Side-chain swaps in a minibinder against the small ubiquitin-related modifier

The target is the small ubiquitin-related modifier of Clupeocephala.

Target sequence: MADEKPKEAVKTESNEHINLKVAGQDGSIVQFKIKRHTPLIKLMKAYCDRQGLAMRQIRFRFDGQPVNETDTPSQLEMEDEDTIDVFQQQTGGLI

Starting binder sequence: GTIRFIFIADEGETLDDLLDIAIEIVAELTEGKISESEIAKDFRKLLAGNPSGEIVANYEDYDITVTFEKDDDDPNKYKYFEIEIKPKSSNNQ

Backbone model:
Amino acid sequence: MADEKPKEAVKTESNEHINLKVAGQDGSIVQFKIKRHTPLIKLMKAYCDRQGLAMRQIRFRFDGQPVNETDTPSQLEMEDEDTIDVFQQQTGGLI
Amino acid sequence: GTIRFIFIADEGETLDDLLDIAIEIVAELTEGKISESEIAKDFRKLLAGNPSGEIVANYEDYDITVTFEKDDDDPNKYKYFEIEIKPKSSNNQ
């Protein structure tokens, strides 16, 4: 039973859509609204289409871990206003 | 500054469902300067006869761009639905 947290006023009305930000290395941010059970591949494809990039040229990470195509925000325990980081293919990076 | 967001549809969501949410968000982000009913009329006209499109709705304090493409197979679904809210200068309040 993981439901015995301290009760706060009803603040979870956004269970259907949450706001996720996708942050590029150049400081750009694209905001997405997505349901928690929607596969993140849809978000990743939309980002690539908007940016004119191929998915193999970039990597998506959340909390330092790769985002897999079948992951959902719920599976990764993403919350409203969380950020997904995007990294370009490393061609000259030191790390 | 300019605010942009893209709605990602779930399998069960229709354009009308997303439009209702988008109308509320735009009204809130424009601080009620554009009523929900005005936004609803403008956005629904955009969708009524077009499989895809981009319109710019010019309001007194904001320019709002809606970009969308309906799904090829299901006209109640979309490939993407993007809204950009660009404030005009705030010097005319």

Nothing here is measured: all structures and outcomes are computed predictions.

1. The first step swaps R to P at position 4 and E to M at position 11 of the starting binder, which is the reference until a variant surpasses it. R4, in the first strand, lies near the target's like-charged R50, and the loop residue E11 grazes target K42. In terms of predicted binding, the pair makes the binder far inferior to the reference. No reliable bound arrangement emerges. Proline may distort the strand that pairs with the target, although the two swaps are not separated.

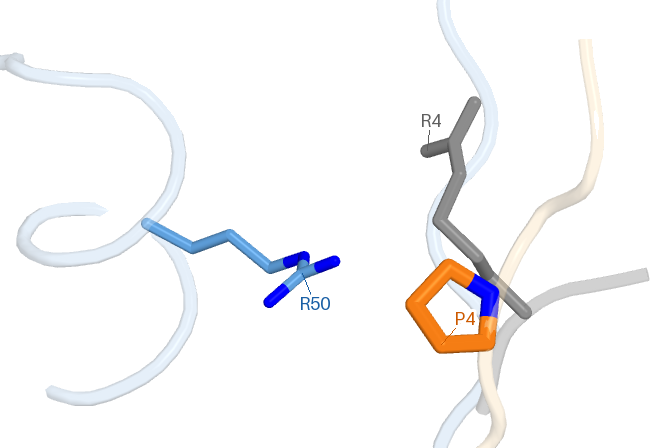
R to P at binder position 4 beside target R50, with the old side chain gray, the new one orange and target residues blue. Dashes in these pictures mark polar contacts in a single prediction; only those that persist from model to model count as bonds in the text.

2. The swaps are I to H at position 6 and D to Y at position 10. Binder I6 rests on target V30 and F32 and pairs its backbone with Q31 and K33, while binder D10 touches target K35 and hydrogen-bonds to H37 and T38. The swaps are predicted to leave the binder holding the target far less tightly. The variant cannot be placed with confidence, plausibly because histidine suits a hydrophobic patch poorly and tyrosine cannot replace a small, acidic hydrogen-bond acceptor.

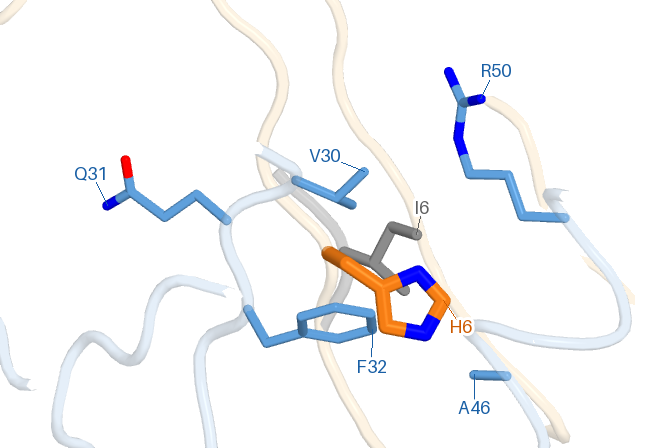
I to H at position 6, overlaid on the reference pose, with target V30, Q31, F32, A46 and R50.

3. This step swaps I to K at position 8 and E to T at position 13. Binder I8 nestles among target F32, I34, K42 and L43, and binder E13 bonds to target H17 and K35. The model suggests that affinity ends up far lower than before. The complex has no dependable geometry. Placing a positive charge in a hydrophobic site beside target K42 is probably costly, as may be giving up the salt bridge to K35.

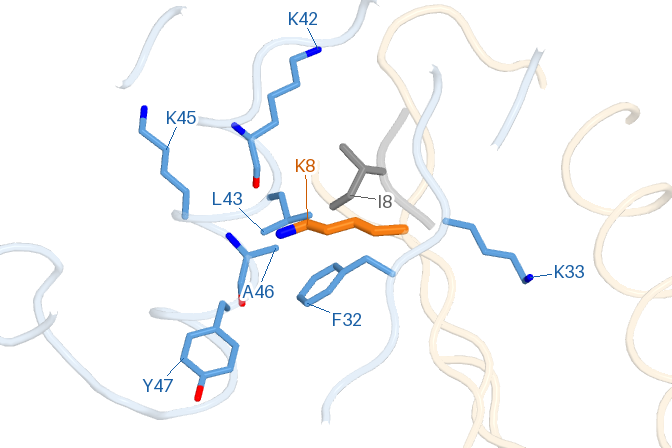
I to K at position 8, overlaid on the reference pose, with target F32, K33, K42, L43, K45, A46 and Y47.

4. Next come I to P at position 8 and I to K at position 21. Besides its side-chain packing, I8 hydrogen-bonds to the backbone of target K33; I21, in the binder's first helix, skims target H17. Against the target, the variant is predicted to perform far worse than the reference. Its position on the target is uncertain. Proline lacks the amide hydrogen used in strand pairing and would likely fill the hydrophobic site poorly.

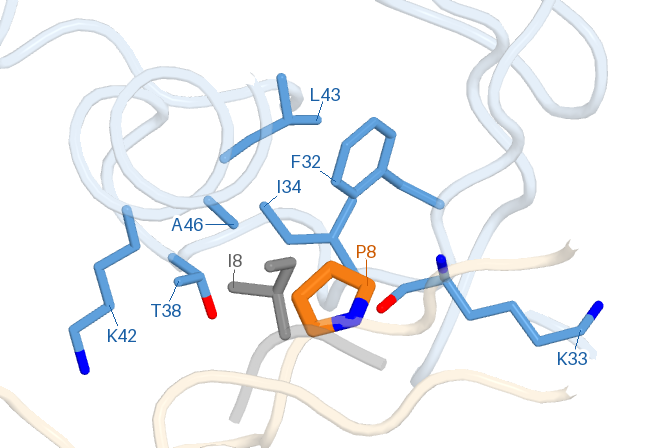
I to P at position 8, overlaid on the reference pose, with target F32, K33, I34, T38, K42, L43 and A46.

5. Two first-strand residues change, F to I at position 5 and F to A at position 7. Both phenylalanines lie against target K33, and the first also against Q31. Modelled engagement of the target intensifies greatly, and the variant becomes the reference. I5 keeps both partners, whereas A7 hardly reaches target K33. Binder I21 now meets target H17 and binder E28 forms a salt bridge with target K33, while binder E13 loses its hydrogen bond to target H17. Removing bulk may let the first helix settle closer, but neither swap can be credited alone.

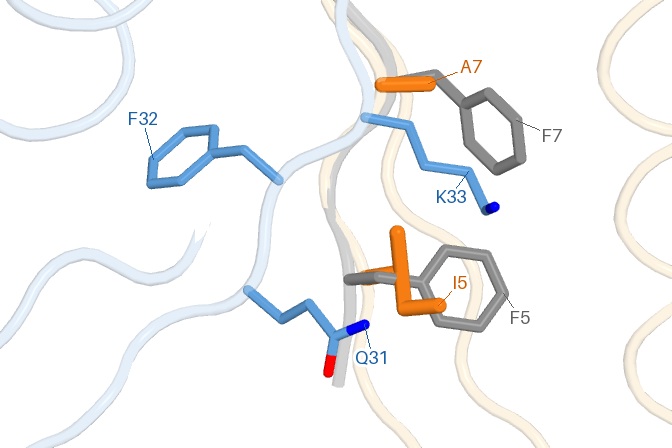
F to I at position 5 and F to A at position 7, with target Q31, F32 and K33.

6. The swaps are D to K at position 10 and I to Q at position 25. In the reference, D10 hydrogen-bonds to target T38, and the binder's helical I25 leans on target K33. For binding the target, the pair is expected to make the binder far inferior to the reference. Q25 retains its contact, but K10 lies against the like-charged target K35, which loses its salt bridge with binder E13. Charge repulsion is a likely contributor.

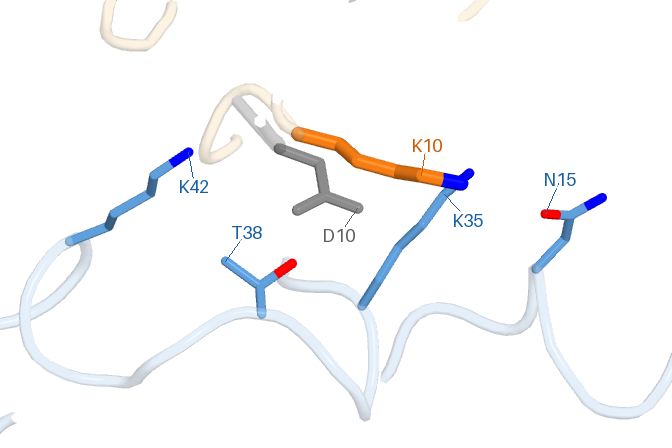
D to K at position 10, with target N15, K35, T38 and K42.

7. This step combines D to L at position 10 with Y to H at position 80. D10 bonds to target T38, and Y80, in the binder's fourth strand, covers A46 and D49 on the target helix. The swaps are predicted to leave the binder attached far less tightly. No trustworthy placement results. Leucine cannot make aspartate's side-chain hydrogen bonds, and histidine offers less surface than tyrosine, so either could be responsible.

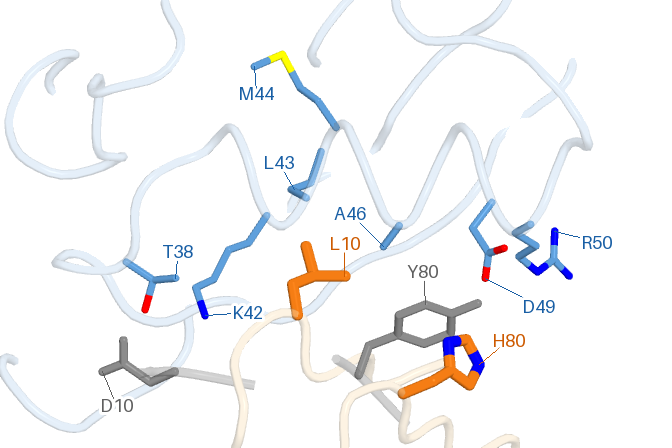
D to L at position 10 and Y to H at position 80, overlaid on the reference pose, with target T38, K42, L43, M44, A46, D49 and R50.

8. The next swaps are A to Y at position 7 and E to Y at position 82. A7 only brushes target K33, while binder E82 forms a salt bridge with target R50. The model suggests that affinity is higher than before, and both swaps enter the reference. Y7 lies against target H17 and K33 and hydrogen-bonds to the histidine, and binder Y82 rests on target R50. Binder R4 also gains a backbone bond to target Q31. The hydroxyl of binder Y7 may supply an anchor that the original phenylalanine lacked, though the two tyrosines' shares are unresolved.

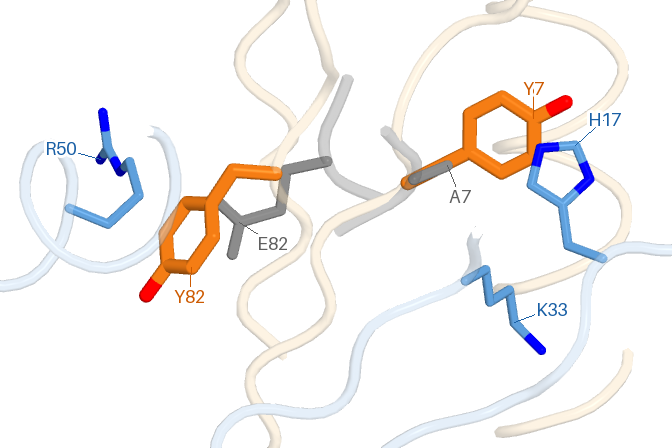
A to Y at position 7 and E to Y at position 82, with target H17, K33 and R50.

9. Here I to L at position 5 accompanies D to L at position 10. I5 now just grazes target Q31 and K33, and binder D10 forms a salt bridge with target K35. The variant's computed performance against the target is far worse than that of the reference. No bound arrangement is convincing. Leucine at position 10 is shared with step 7, which points toward the lost aspartate without isolating it.

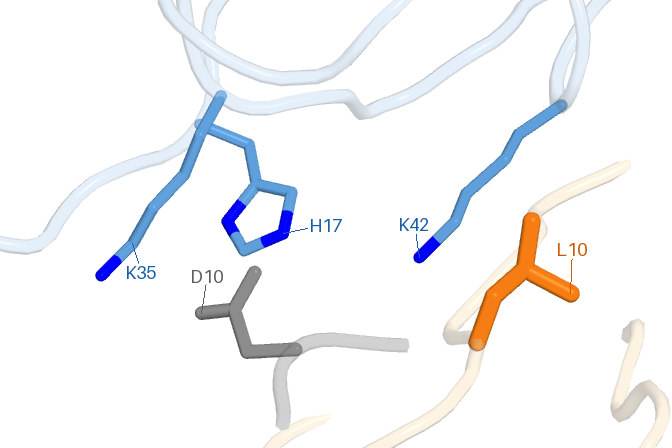
D to L at position 10, overlaid on the reference pose, with target H17, K35 and K42.

10. The swaps are I to F at position 5 and A to S at position 40. I5 makes marginal contact with target Q31 and K33, and A40, in the binder's second helix, makes none that lasts. Predicted engagement of the target intensifies, and this variant becomes the reference. F5 lies against both target residues, while S40 stays clear. Binder I8 regains target L43, although binder I25 leaves target K33. The ring is the likelier cause, which suggests that the gain in step 5 did not depend on removing it.

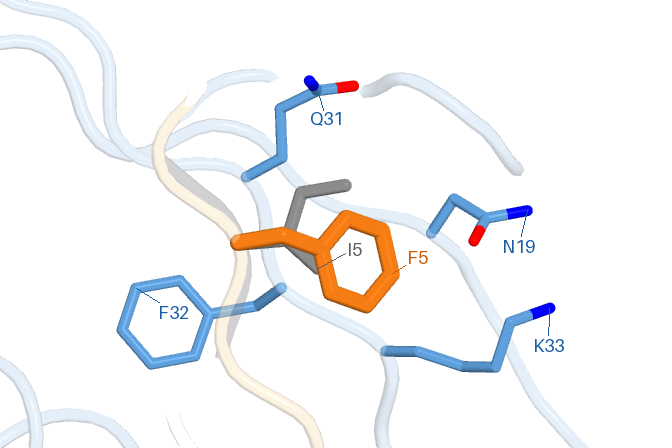
I to F at position 5, with target N19, Q31, F32 and K33.

11. This step swaps V to K at position 56 and Y to F at position 82. V56, in the second strand, has no stable target contact, and Y82 rests on target R50. In terms of predicted binding, the variant is on par with the reference, which is retained. K56 finds no partner and F82 keeps the arginine contact, so the hydroxyl appears dispensable.

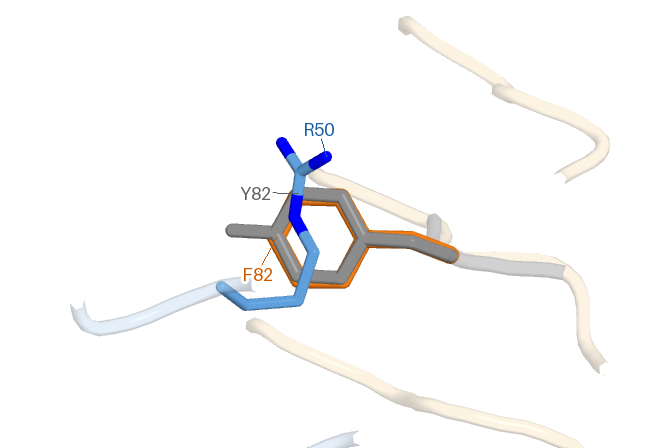
Y to F at position 82, with target R50.

12. The swaps are T to S at position 67 and K to I at position 79, strand sites that skim target R50 and D49, respectively. They are expected to leave the binder holding the target about as tightly, and are not carried forward. Neither new residue makes steady contact, consistent with both sites being peripheral.

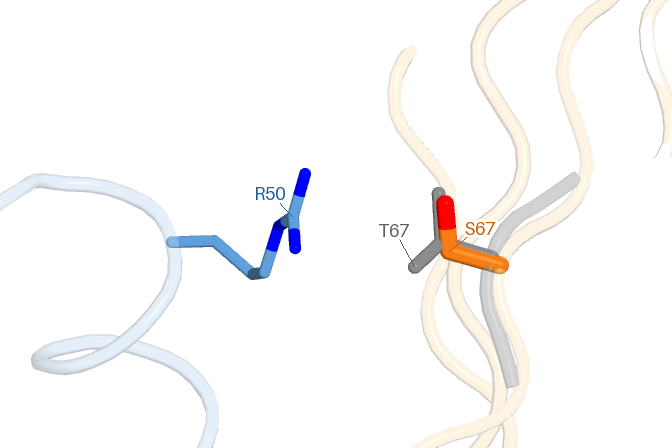
T to S at position 67, with target R50.

13. Next are K to L at position 79 and S to K at position 90. K79 grazes target D49, and S90 lies in a binder loop without lasting contact. The model suggests that affinity stays roughly where it was, and the reference stands. Neither replacement engages the target. Binder E69 loses its salt bridge with target R50, apparently at little cost.

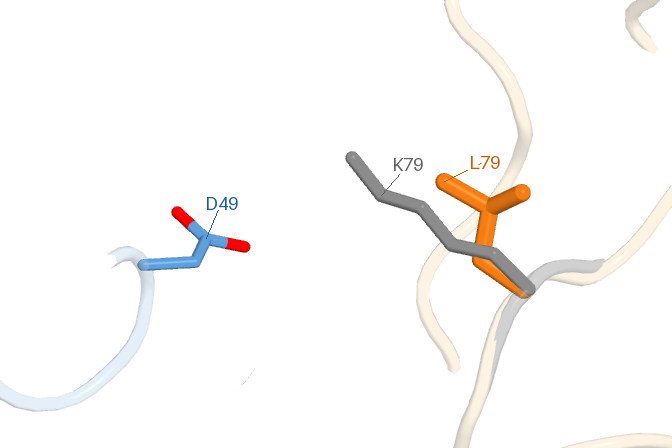
K to L at position 79, with target D49.

14. This step pairs R to T at position 4 with Y to H at position 80. R4 touches target V30 and bonds to the backbone of Q31; binder Y80 spans target A46, D49 and R50 and hydrogen-bonds to D49. Against the target, the variant is predicted to perform far worse than the reference. T4 preserves the contacts at its position, but H80 retains only target A46. Reduced coverage of the target helix is the likelier explanation, in keeping with step 7.

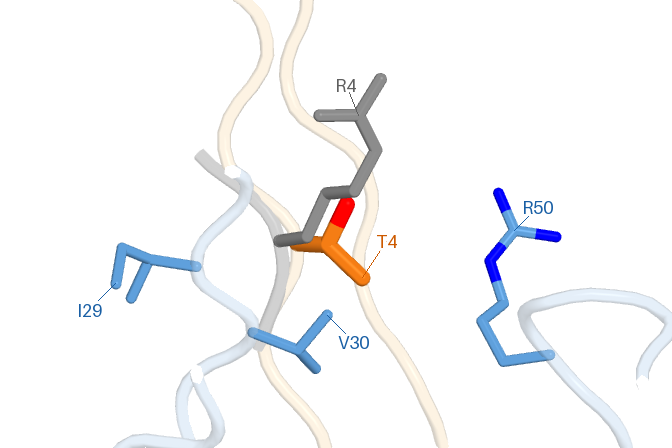
R to T at position 4, with target I29, V30 and R50.

15. The swaps are F to Q at position 5 and Y to I at position 80. The first ring lies on target Q31 and K33, the second on target A46, D49 and R50. Modelled engagement of the target wanes. Q5 keeps only target K33, binder I80 scarcely reaches target A46, and binder R4 loses its backbone bond. Both replacements probably lack the breadth of an aromatic ring.

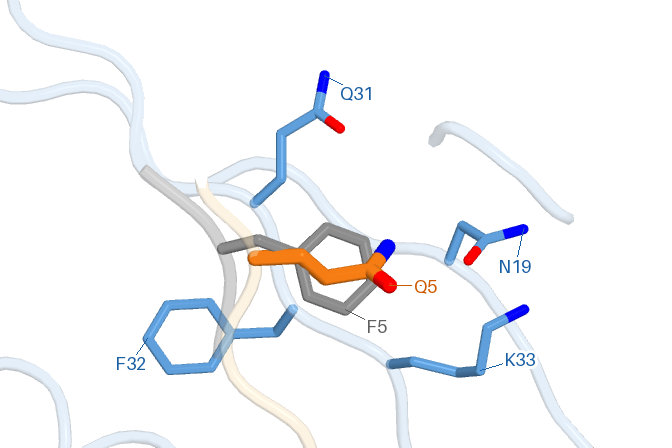
F to Q at position 5, with target N19, Q31, F32 and K33.

16. Here E to I at position 69 joins Y to F at position 82. Both old residues meet target R50, through a salt bridge and through packing, respectively. For binding the target, the pair is expected to put the binder on par with the reference, which remains in place. I69 only brushes the arginine while F82 stays against it, again suggesting that the salt bridge is expendable.

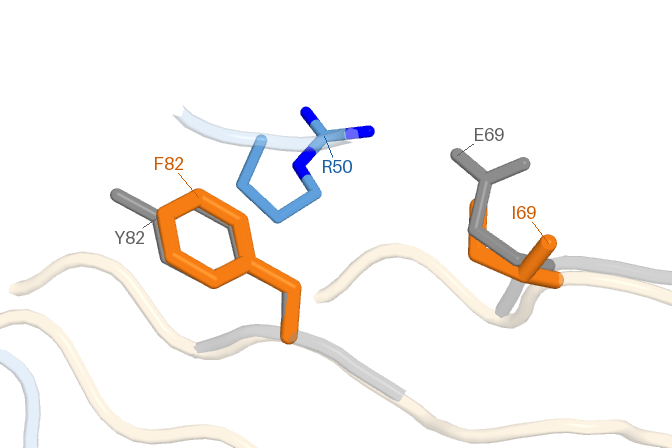
E to I at position 69 and Y to F at position 82, with target R50.

17. The swaps are R to L at position 4 and I to Y at position 8. R4 contacts target V30 and Q31, and binder I8 sits among target F32, I34, K42 and L43. The swaps are predicted to leave the binder holding the target less tightly. L4 keeps the old contacts; Y8 keeps its backbone bond but loses target F32 and L43, and binder Y80 parts from target D49. Tyrosine seems too bulky or too polar for this hydrophobic site.

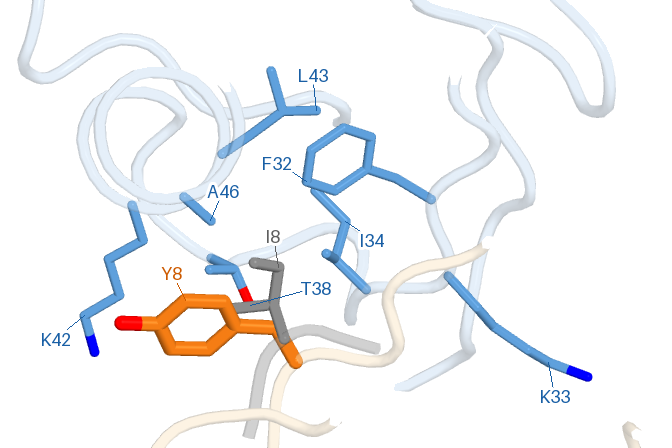
I to Y at position 8, with target F32, K33, I34, T38, K42, L43 and A46.

The best design overall is that of step 10, whose confidently modelled complex ranks far above the start. It carries F to Y at position 7, A to S at position 40 and E to Y at position 82.

Final binder sequence: GTIRFIYIADEGETLDDLLDIAIEIVAELTEGKISESEISKDFRKLLAGNPSGEIVANYEDYDITVTFEKDDDDPNKYKYFYIEIKPKSSNNQ

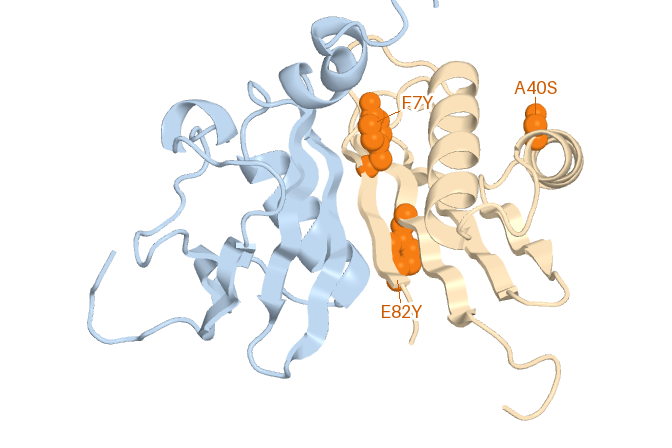
The whole final complex, with the target pale blue, the binder pale orange and side chains that differ from the start as orange spheres.

The predictions favor a binder strand, positions 4 to 8, that pairs with the backbone of target Q31 and K33. Isoleucines at 6 and 8 suit the hydrophobic groove between the target's strand and helix, while phenylalanine at 5 and tyrosine at 7 flank target K33, the tyrosine also bonding to H17. Aspartate at binder position 10 complements target K35, tyrosine at 80 covers the target helix, and either tyrosine or phenylalanine at 82 serves against target R50. Binder positions 56, 67, 69, 79 and 90 tolerate the swaps tried. Although paired swaps make each attribution an inference, the predictions argue against proline in the pairing strand, polar or oversized residues in the groove, loss of the aspartate at 10 and a smaller side chain at 80.